Biochemist: The target is lipid A 3-O-deacylase (PagL) from Rhodobacterales.

Target sequence: MKKLRTLFALFSLATVSATAGVADPDRAWISLGSAHISDKDFEQINPGLFLTWEGEHLGYTVGAFRNSYGGFSTAATVGAPLIYKDDFELSLFTGLATYPGYADRFRFSQGDIVAIAGASLRYKNVFTQLFPGNGNSVKLTASFGVTFDLGESPKH

Starting nanobody: DVQLVESGGGLVQAGGSLGLSCAASGTDFNAYNMGWYRQAPGKQREMVATSRRSARPKYADSAKGRFTISRDNAKNTVYLQMNSLKPEDTAVYYCNYNFWTLLKPSEDYWGQGTQVTVSS

Modelled complex:
Amino acid sequence: MKKLRTLFALFSLATVSATAGVADPDRAWISLGSAHISDKDFEQINPGLFLTWEGEHLGYTVGAFRNSYGGFSTAATVGAPLIYKDDFELSLFTGLATYPGYADRFRFSQGDIVAIAGASLRYKNVFTQLFPGNGNSVKLTASFGVTFDLGESPKH
Amino acid sequence: DVQLVESGGGLVQAGGSLGLSCAASGTDFNAYNMGWYRQAPGKQREMVATSRRSARPKYADSAKGRFTISRDNAKNTVYLQMNSLKPEDTAVYYCNYNFWTLLKPSEDYWGQGTQVTVSS
């Protein structure tokens, strides 16, 4: 049950961060997989956990995930809504991610750190994120998963 | 044009409870952030509690554990239940509805305010 232990480790890390004086997060995102418009094959099973703290206008997200090269990555991003209507949200985000051993595959990188940007589409509890390609063999990446508001308990 | 109608303010003894409500007219505010702010005489307006659409409620430290914000999107109404009130909670309480995106500048609506007075 290595996947279960990985999820437990990610959950434990988020719990430790909260107890270290960071405010409670507002939303969790669980990434599951991805699809690539690419000339090459990439890892399409990409479990990850992301937590978002919402400010007045911006959201701040940190997380960890299995990247498209099969390695372990972390990310920290800031995002803002473009369109927010009913249960639909389209947002843009930008930030930094770690790609140990693979960061030199990206145009905007230094050391193991990669600059990232993309769009996020959410409808209720499902989401997809769209990333521009890595500047070479990948033209577009779409990741998908489920997301949960961590606020008050839902009504019946 | 949007109007916010606040109600529920008044005089209450310390340790008592009071419920505030604020209804918005004119449009659907499902996507709006809603909140309660207060201003005591000679002080700056401060956040008390916010109910953001995609986030858990936030509370000022002075309100945590005593105040509860809730919203009813079908009625475009935000509520503040205030328990264990203290004299330092005395202030004018304002409701706020706001909406912001990168493409749509802030829509920011404020109520007229309702007085809450907590006697010793």
């Amino acid at each position: 049950m290595k996947k279960l232990r990985t999820l437990f480790a990610l959950f434990s890390l988020a719990t430790v961060s909260a107890t270290a004086g960071v405010a409670d997060p507002d939303r969790a995102w669980i990434s599951l997989g991805s699809a690539h418009i690419s000339d090459k094959d990439f890892e399409q099973i990409n479990p990850g956990l992301f937590l978002t703290w919402e400010g007045e206008h911006l959201g701040y997200t940190v997380g960890a995930f299995r990247n498209s090269y099969g390695g372990f990555s972390t990310a920290a991003t800031v995002g803002a809504p473009l369109i927010y209507k009913d249960d639909f949200e389209l947002s843009l985000f930008t930030g930094l991610a770690t790609y140990p051993g693979y960061a030199d595959r990206f145009r905007f990188s230094q050391g193991d750190i990669v600059a990232i940007a993309g769009a996020s589409l959410r409808y209720k509890n499902v989401f997809t994120q769209l990333f521009p390609g890595n500047g070479n063999s990948v033209k577009l990446t779409a990741s998908f998963g489920v997301t949960f508001d961590l606020g008050e308990s839902p009504k019946h | 044009d949007v109007q916010l109608v606040e109600s529920g303010g008044g005089l209450v003894q310390a340790g008592g409870s009071l419920g505030l409500s604020c209804a918005a007219s004119g449009t659907d505010f499902n996507a709006y952030n809603m909140g309660w702010y207060r201003q005591a005489p000679g002080k700056q307006r401060e956040m008390v509690a916010t109910s953001r659409r995609s986030a858990r409620p936030k509370y000022a430290d002075s309100a945590k554990g005593r105040f509860t914000i809730s919203r009813d999107n079908a009625k475009n109404t935000v509520y503040l239940q205030m328990n264990s009130l203290k004299p330092e909670d005395t202030a004018v309480y304002y409701c706020n509805y706001n909406f912001w995106t990168l493409l749509k500048p802030s829509e920011d609506y404020w109520g007229q305010g309702t007085q809450v007075t907590v006697s010793s």

Structural biologist: Every structure and every effect on binding we discuss is computed rather than measured.

Biochemist: What does Arg56Phe, in the nanobody's CDR2, do?

Structural biologist: Predicted binding is about the same, so the starting design stays as the reference. Arginine hydrogen-bonds to the target's Pro25, Asp26 and Leu150. Phenylalanine gives up those bonds and lies against target Asp149, Gly151, Glu152 and Ser153. The new packing may offset the lost polar contacts.

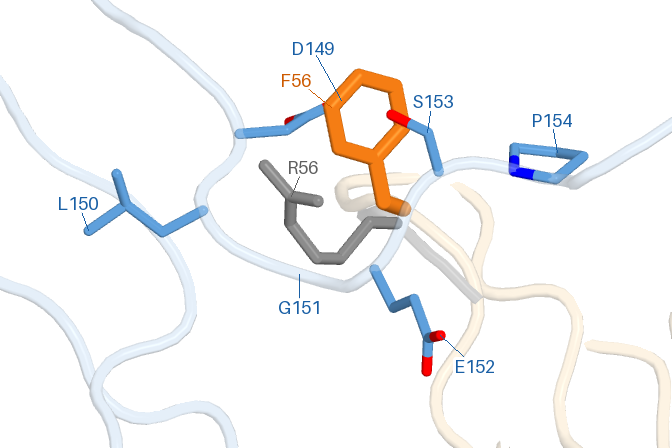
Arg56Phe, with the old binder overlaid on the new pose, shows the old side chain in gray, the new in orange and target Asp149 through Pro154 in blue. These views use one predicted model apiece and draw its polar contacts as dashes; the text counts only contacts that most of the models share.

Biochemist: How about Arg53Trp/Ser54Arg/Trp100Ser, spanning CDR2 and CDR3?

Structural biologist: That variant ranks lower. In the reference, binder Arg53 and Ser54 meet the target's Tyr84, while Trp100 rests against target His57, Ala80 and Pro81. The variant cannot be placed reliably, so its contacts are unknown, and this result alone singles out no swap.

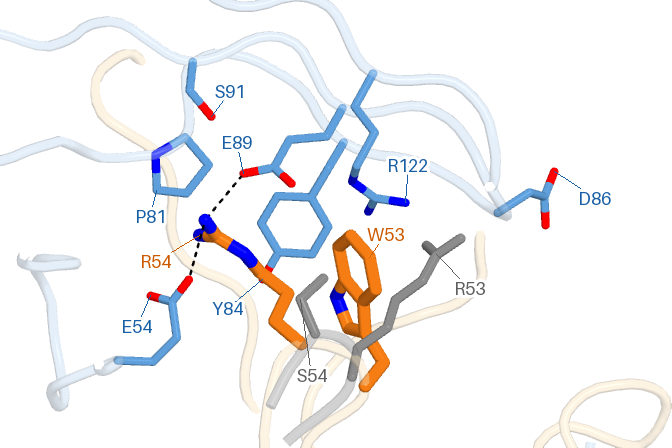
Arg53Trp and Ser54Arg are shown with target residues including Glu54, Tyr84, Glu89 and Arg122.

Biochemist: And Trp100Ser by itself?

Structural biologist: Predicted binding is much weaker, again without a trustworthy pose. Serine is far too small to cover the target's His57, Ala80 and Pro81 as the indole ring does, which suggests that this tryptophan anchors CDR3.

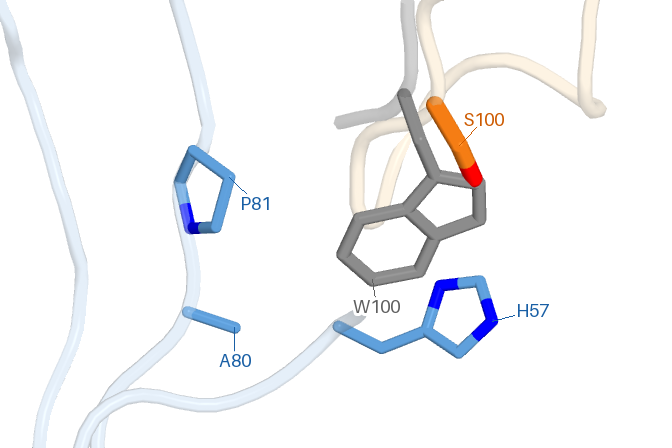
Trp100Ser appears beside target His57, Ala80 and Pro81.

Biochemist: What happens with Arg52Glu/Arg53Tyr/Leu102Asp, in the same loops?

Structural biologist: The modelled interface deteriorates sharply, and the pose is uncertain. In the reference, binder Arg52 bonds to the backbone of target Glu54, Arg53 touches target Tyr84, and Leu102 sits on target Ala80 and Leu82. Carboxylates plausibly suit neither the acidic patch nor the nonpolar one, but the swaps' effects cannot be separated.

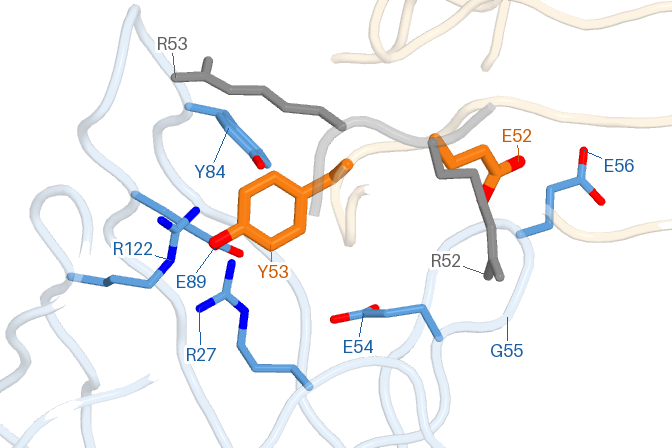
Arg52Glu and Arg53Tyr, with the variant overlaid on the earlier pose, are shown near target Glu54, Glu56, Tyr84 and Glu89.

Biochemist: What about Leu102Asn alone, in CDR3?

Structural biologist: It ranks far lower, with no dependable placement on the target. Besides its nonpolar contacts, the leucine makes a main-chain hydrogen bond with target Pro81. Asparagine is similar in size but polar, so I infer that this site needs a hydrophobic side chain.

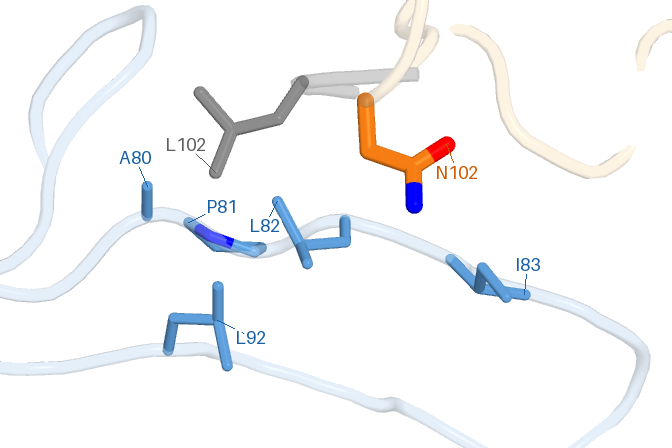
Leu102Asn is drawn with target Ala80 through Ile83 and Leu92.

Biochemist: And Leu102Val?

Structural biologist: Predicted binding is essentially unchanged, and leucine stays. Valine loses the contact with target Ala80 but still meets target Leu82 and keeps the backbone bond to Pro81. A smaller aliphatic group appears sufficient.

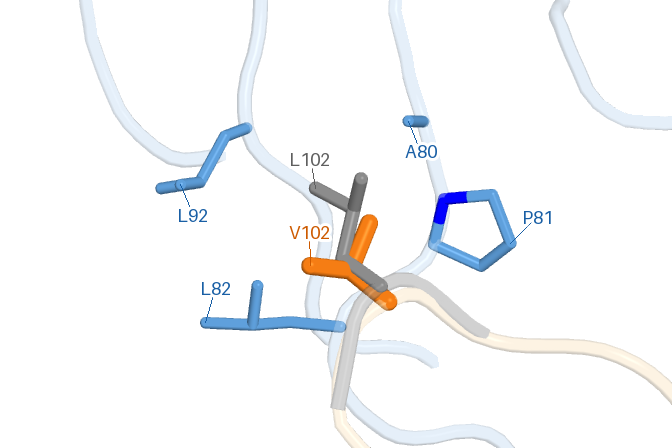
Leu102Val is shown with target Ala80, Pro81, Leu82 and Leu92.

Biochemist: How does Asn33Leu, in CDR1, fare?

Structural biologist: It ranks about level and is not kept. Neither residue touches the target consistently. Nearby, binder Asn30 gains contact with target Tyr84 and Lys85, while binder Ser54 loses its hydrogen bond to that tyrosine. Such shifts may cancel out.

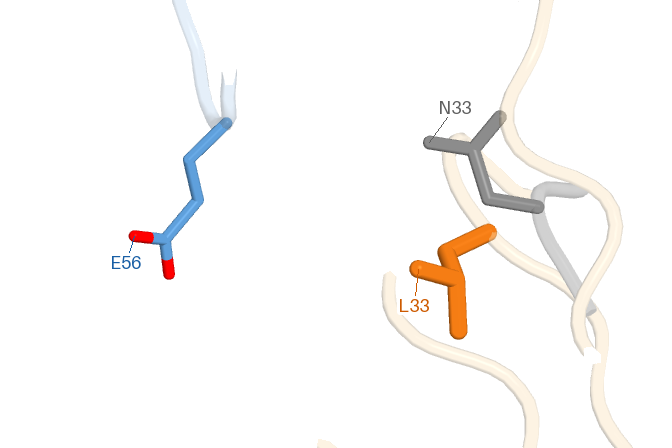
Asn33Leu appears with target Glu56.

Biochemist: What comes of Ala55Gln/Pro57Asn/Leu102Ile, across CDR2 and CDR3?

Structural biologist: The modelled interface is no better or worse, so the reference stands. Gln55 adds a hydrogen bond to the backbone of target Gly55, and Asn57 trades proline's contact with target Glu152 for a bond to Ser153. Ile102 keeps leucine's contacts and also reaches target Leu92, consistent with an aliphatic preference. Possibly offsetting this, binder Arg52 and Ser54 lose hydrogen bonds, and binder Arg53 approaches the target's similarly charged Arg122.

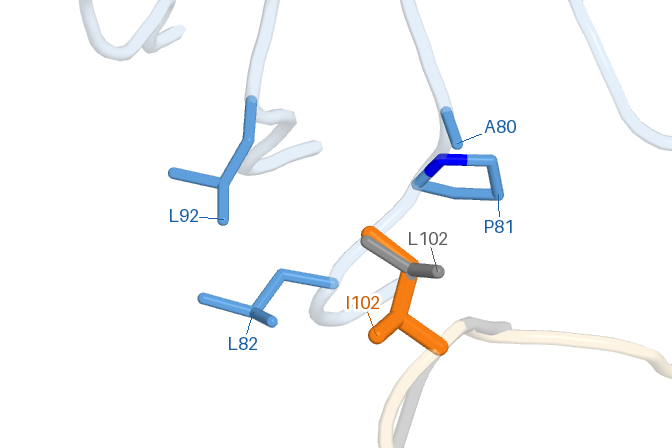
Leu102Ile is drawn among target Ala80, Pro81, Leu82 and Leu92.

Biochemist: What does Tyr32Pro do in CDR1?

Structural biologist: Predicted binding is stronger, and this becomes the reference. The tyrosine has no stable partner, whereas proline rests on target Tyr84. Binder Asp28 now bonds through its backbone to target Lys85 and no longer sits near the negative charge of target Asp86. Binder Phe29 meets target Ile83, and binder Asn30 pairs backbones with target Tyr84, although the binder's Ser54 and Phe99 let go of that residue. Proline restricts the backbone, so it may favor a loop shape that fits this strand.

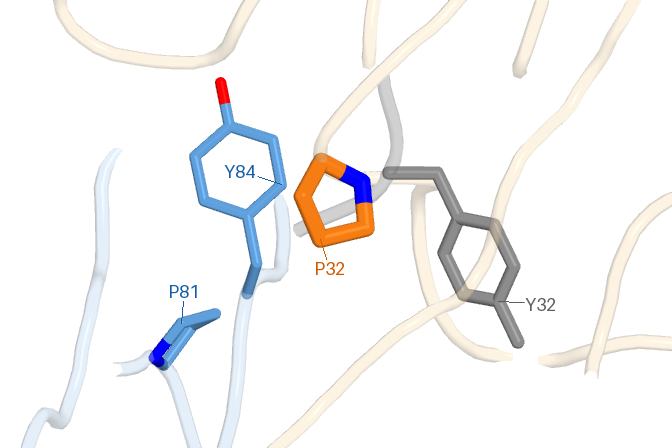
Tyr32Pro, with the old binder overlaid on the new pose, is shown beside target Pro81 and Tyr84.

Biochemist: And Asp28Phe, in that loop?

Structural biologist: There is no appreciable change in predicted binding, so aspartate remains. The bond to target Lys85 uses the binder's backbone and survives the swap. The ring also leans on that lysine, to no evident benefit.

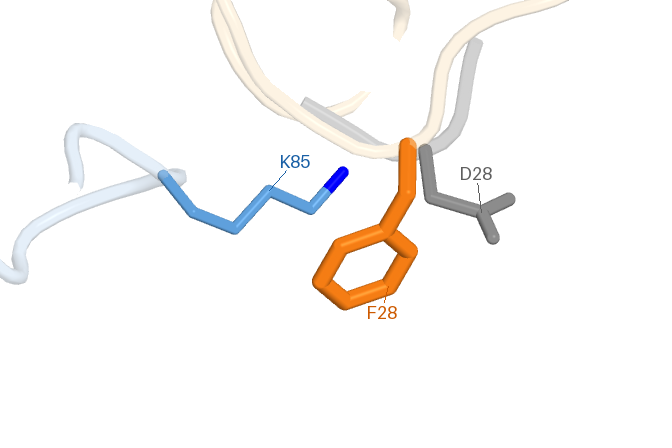
Asp28Phe appears next to target Lys85.

Biochemist: How about Thr101Phe, in CDR3?

Structural biologist: The modelled interface improves, and Phe101 joins Pro32 in the reference. Threonine touches the target's Pro81 and Leu82, while phenylalanine extends over Ile83 and Tyr84 as well. The larger ring probably buries more of this largely hydrophobic strand.

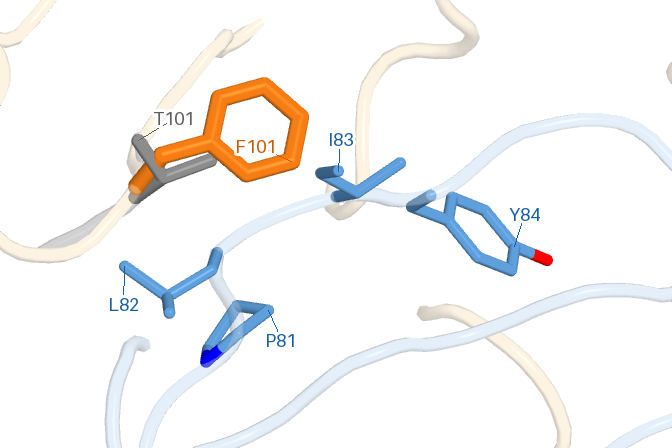
Thr101Phe is shown along target Pro81, Leu82, Ile83 and Tyr84.

Biochemist: What is the result of Lys58His/Trp100Asn/Leu102Trp?

Structural biologist: Predicted binding is reduced. Binder position 58, in CDR2, makes no lasting contact either way. In CDR3, Asn100 hydrogen-bonds to target Glu56 and His57 but lacks tryptophan's packing against target Leu58, Ala80 and Pro81. Trp102 reaches target Leu58 and Gly79, yet both it and binder Leu103 lose target Leu82. Given Trp100Ser, removing that indole is a likely contributor, though it is not isolated here.

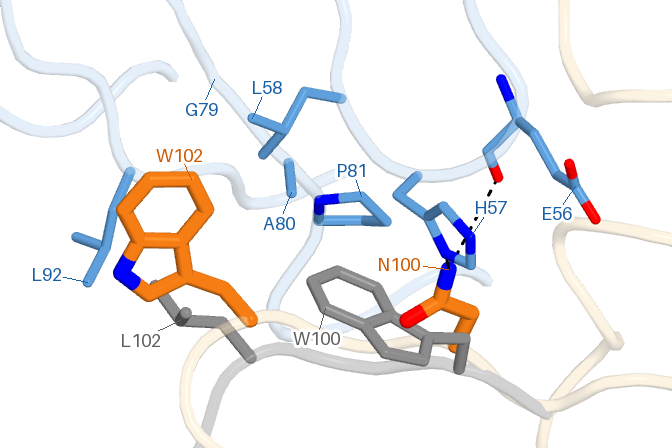
Trp100Asn and Leu102Trp are drawn with target Glu56 through Leu58, Gly79 through Pro81, and Leu92.

Biochemist: And Arg53Lys/Ser54Asp/Trp100Gln, in CDR2 and CDR3?

Structural biologist: This variant ranks far lower. Lys53 keeps the salt bridges that arginine now makes to target Glu54 and Glu89, but loses contact with target Tyr84. Asp54 replaces serine's hydrogen bond to target Arg27 with a salt bridge to Arg122, while approaching the target's negative Asp87. Gln100 retains only target Pro81 from tryptophan's footprint. Lost packing and charge repulsion could both contribute.

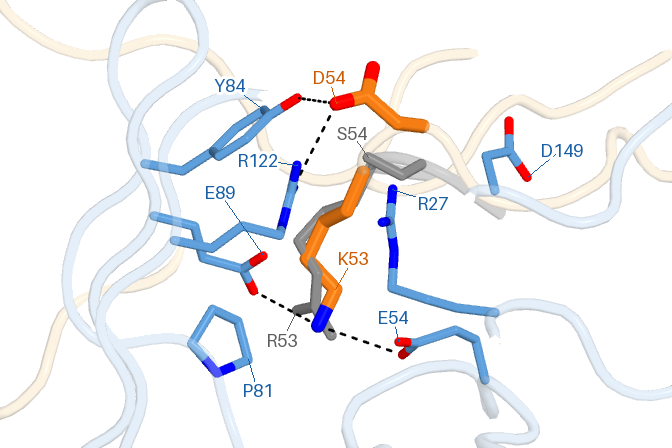
Arg53Lys and Ser54Asp appear with target residues including Arg27, Glu54, Tyr84, Glu89 and Arg122.

Biochemist: What does Asp28Phe do with Phe101 present?

Structural biologist: Predicted binding again holds steady, and the swap is left out. As before, this CDR1 position keeps its backbone bond to target Lys85 and adds ring contact. An extra contact need not make a better interface.

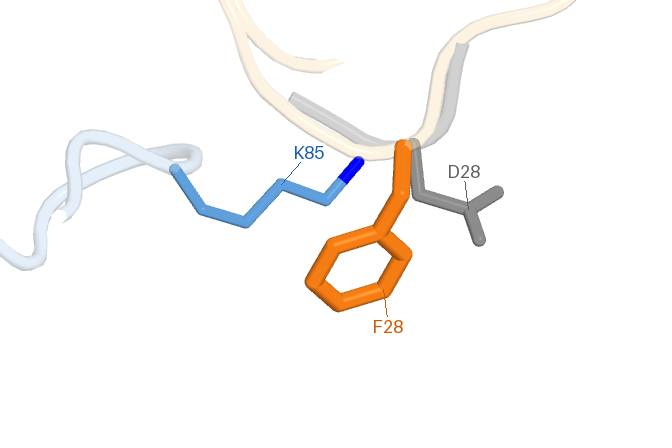
Asp28Phe is shown with target Lys85.

Biochemist: How does Asn30Gln/Ala31Pro/Asn33Ser, all in CDR1, fare?

Structural biologist: Predicted binding is greatly reduced. Gln30 still bonds to target Asp86 but loses the backbone pairing with target Tyr84, which binder position 31 only grazes before or after. Ser33 drops the bond that asparagine now makes to the backbone of target Glu56. The binder's framework Arg71 and Asn73 also lose their hold around Tyr84. The loop may be sitting differently, but no single swap can be blamed.

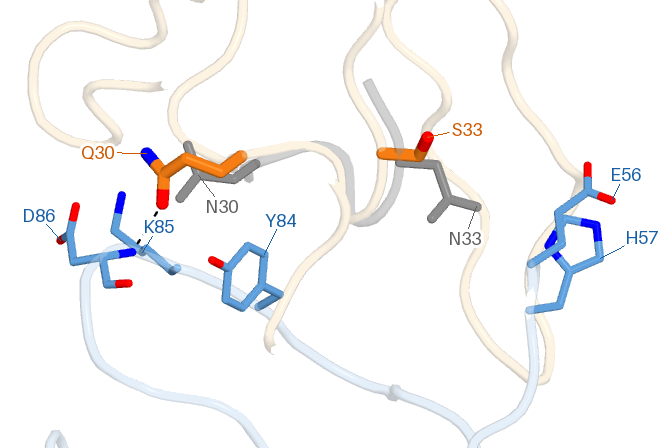
Asn30Gln and Asn33Ser are drawn with target Glu56, His57 and Tyr84 through Asp86.

Biochemist: What about Asn33Arg/Ser54Tyr/Ala55Gly, across CDR1 and CDR2?

Structural biologist: It ranks higher and becomes the reference. Arg33 keeps the bond to the backbone of target Glu56. Where serine bonds only to target Arg27, Tyr54 spreads over the target's Asp26, Arg27, Trp29, Thr52 and Glu89, hydrogen-bonding to the last. Gly55 exchanges alanine's contact with target Glu54 for main-chain bonds to target Asp26 and Asp149. Binder Arg52 gains a salt bridge to that Asp26, while binder Arg56 loses hydrogen bonds. Tyrosine may fill the surface while glycine lets the backbone approach, but the credit belongs to the set.

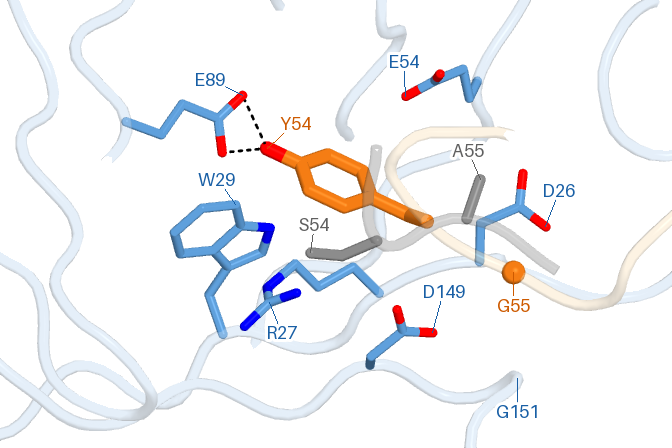
Ser54Tyr and Ala55Gly appear with target residues including Asp26, Arg27, Trp29, Glu89 and Asp149.

Biochemist: Which design is best overall?

Structural biologist: The one carrying Tyr32Pro/Asn33Arg/Ser54Tyr/Ala55Gly/Thr101Phe. Its predicted binding is much stronger than the starting design's, and its interface is modelled with confidence.

Final sequence: DVQLVESGGGLVQAGGSLGLSCAASGTDFNAPRMGWYRQAPGKQREMVATSRRYGRPKYADSAKGRFTISRDNAKNTVYLQMNSLKPEDTAVYYCNYNFWFLLKPSEDYWGQGTQVTVSS

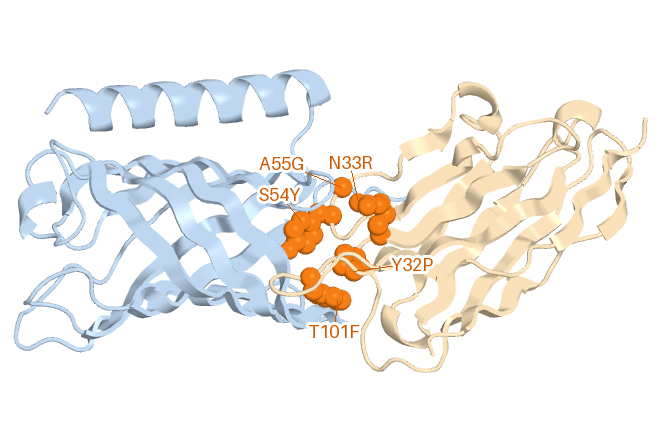
The whole final complex shows the target in pale blue and the binder in pale orange, with side chains that differ from the start as orange spheres.

Biochemist: So what does this target want from a binder?

Structural biologist: The predictions favor hydrophobic CDR3 side chains over the target strand from Ala80 to Tyr84: tryptophan at binder position 100, phenylalanine at 101 and an aliphatic residue at 102, where leucine and valine are comparable and isoleucine appears tolerated.

In CDR1 they favor proline at 32, in a loop where Asn30 pairs its backbone with target Tyr84 and the framework's Arg71 and Asn73 add hydrogen bonds. In CDR2, the best model has binder Arg52, Arg53 and Arg56 facing the target's acidic Asp24, Asp26, Glu54 and Glu89, though Arg56 is replaceable in the starting design. Binder Tyr54 and Gly55 are favored as a package with Arg33.

The clearest things to avoid are a small polar residue at 100 and a polar one at 102. Acidic swaps in CDR2, tryptophan at 102 and reworking positions 30, 31 and 33 together also accompany weaker predicted binding, but that evidence comes only from combined swaps.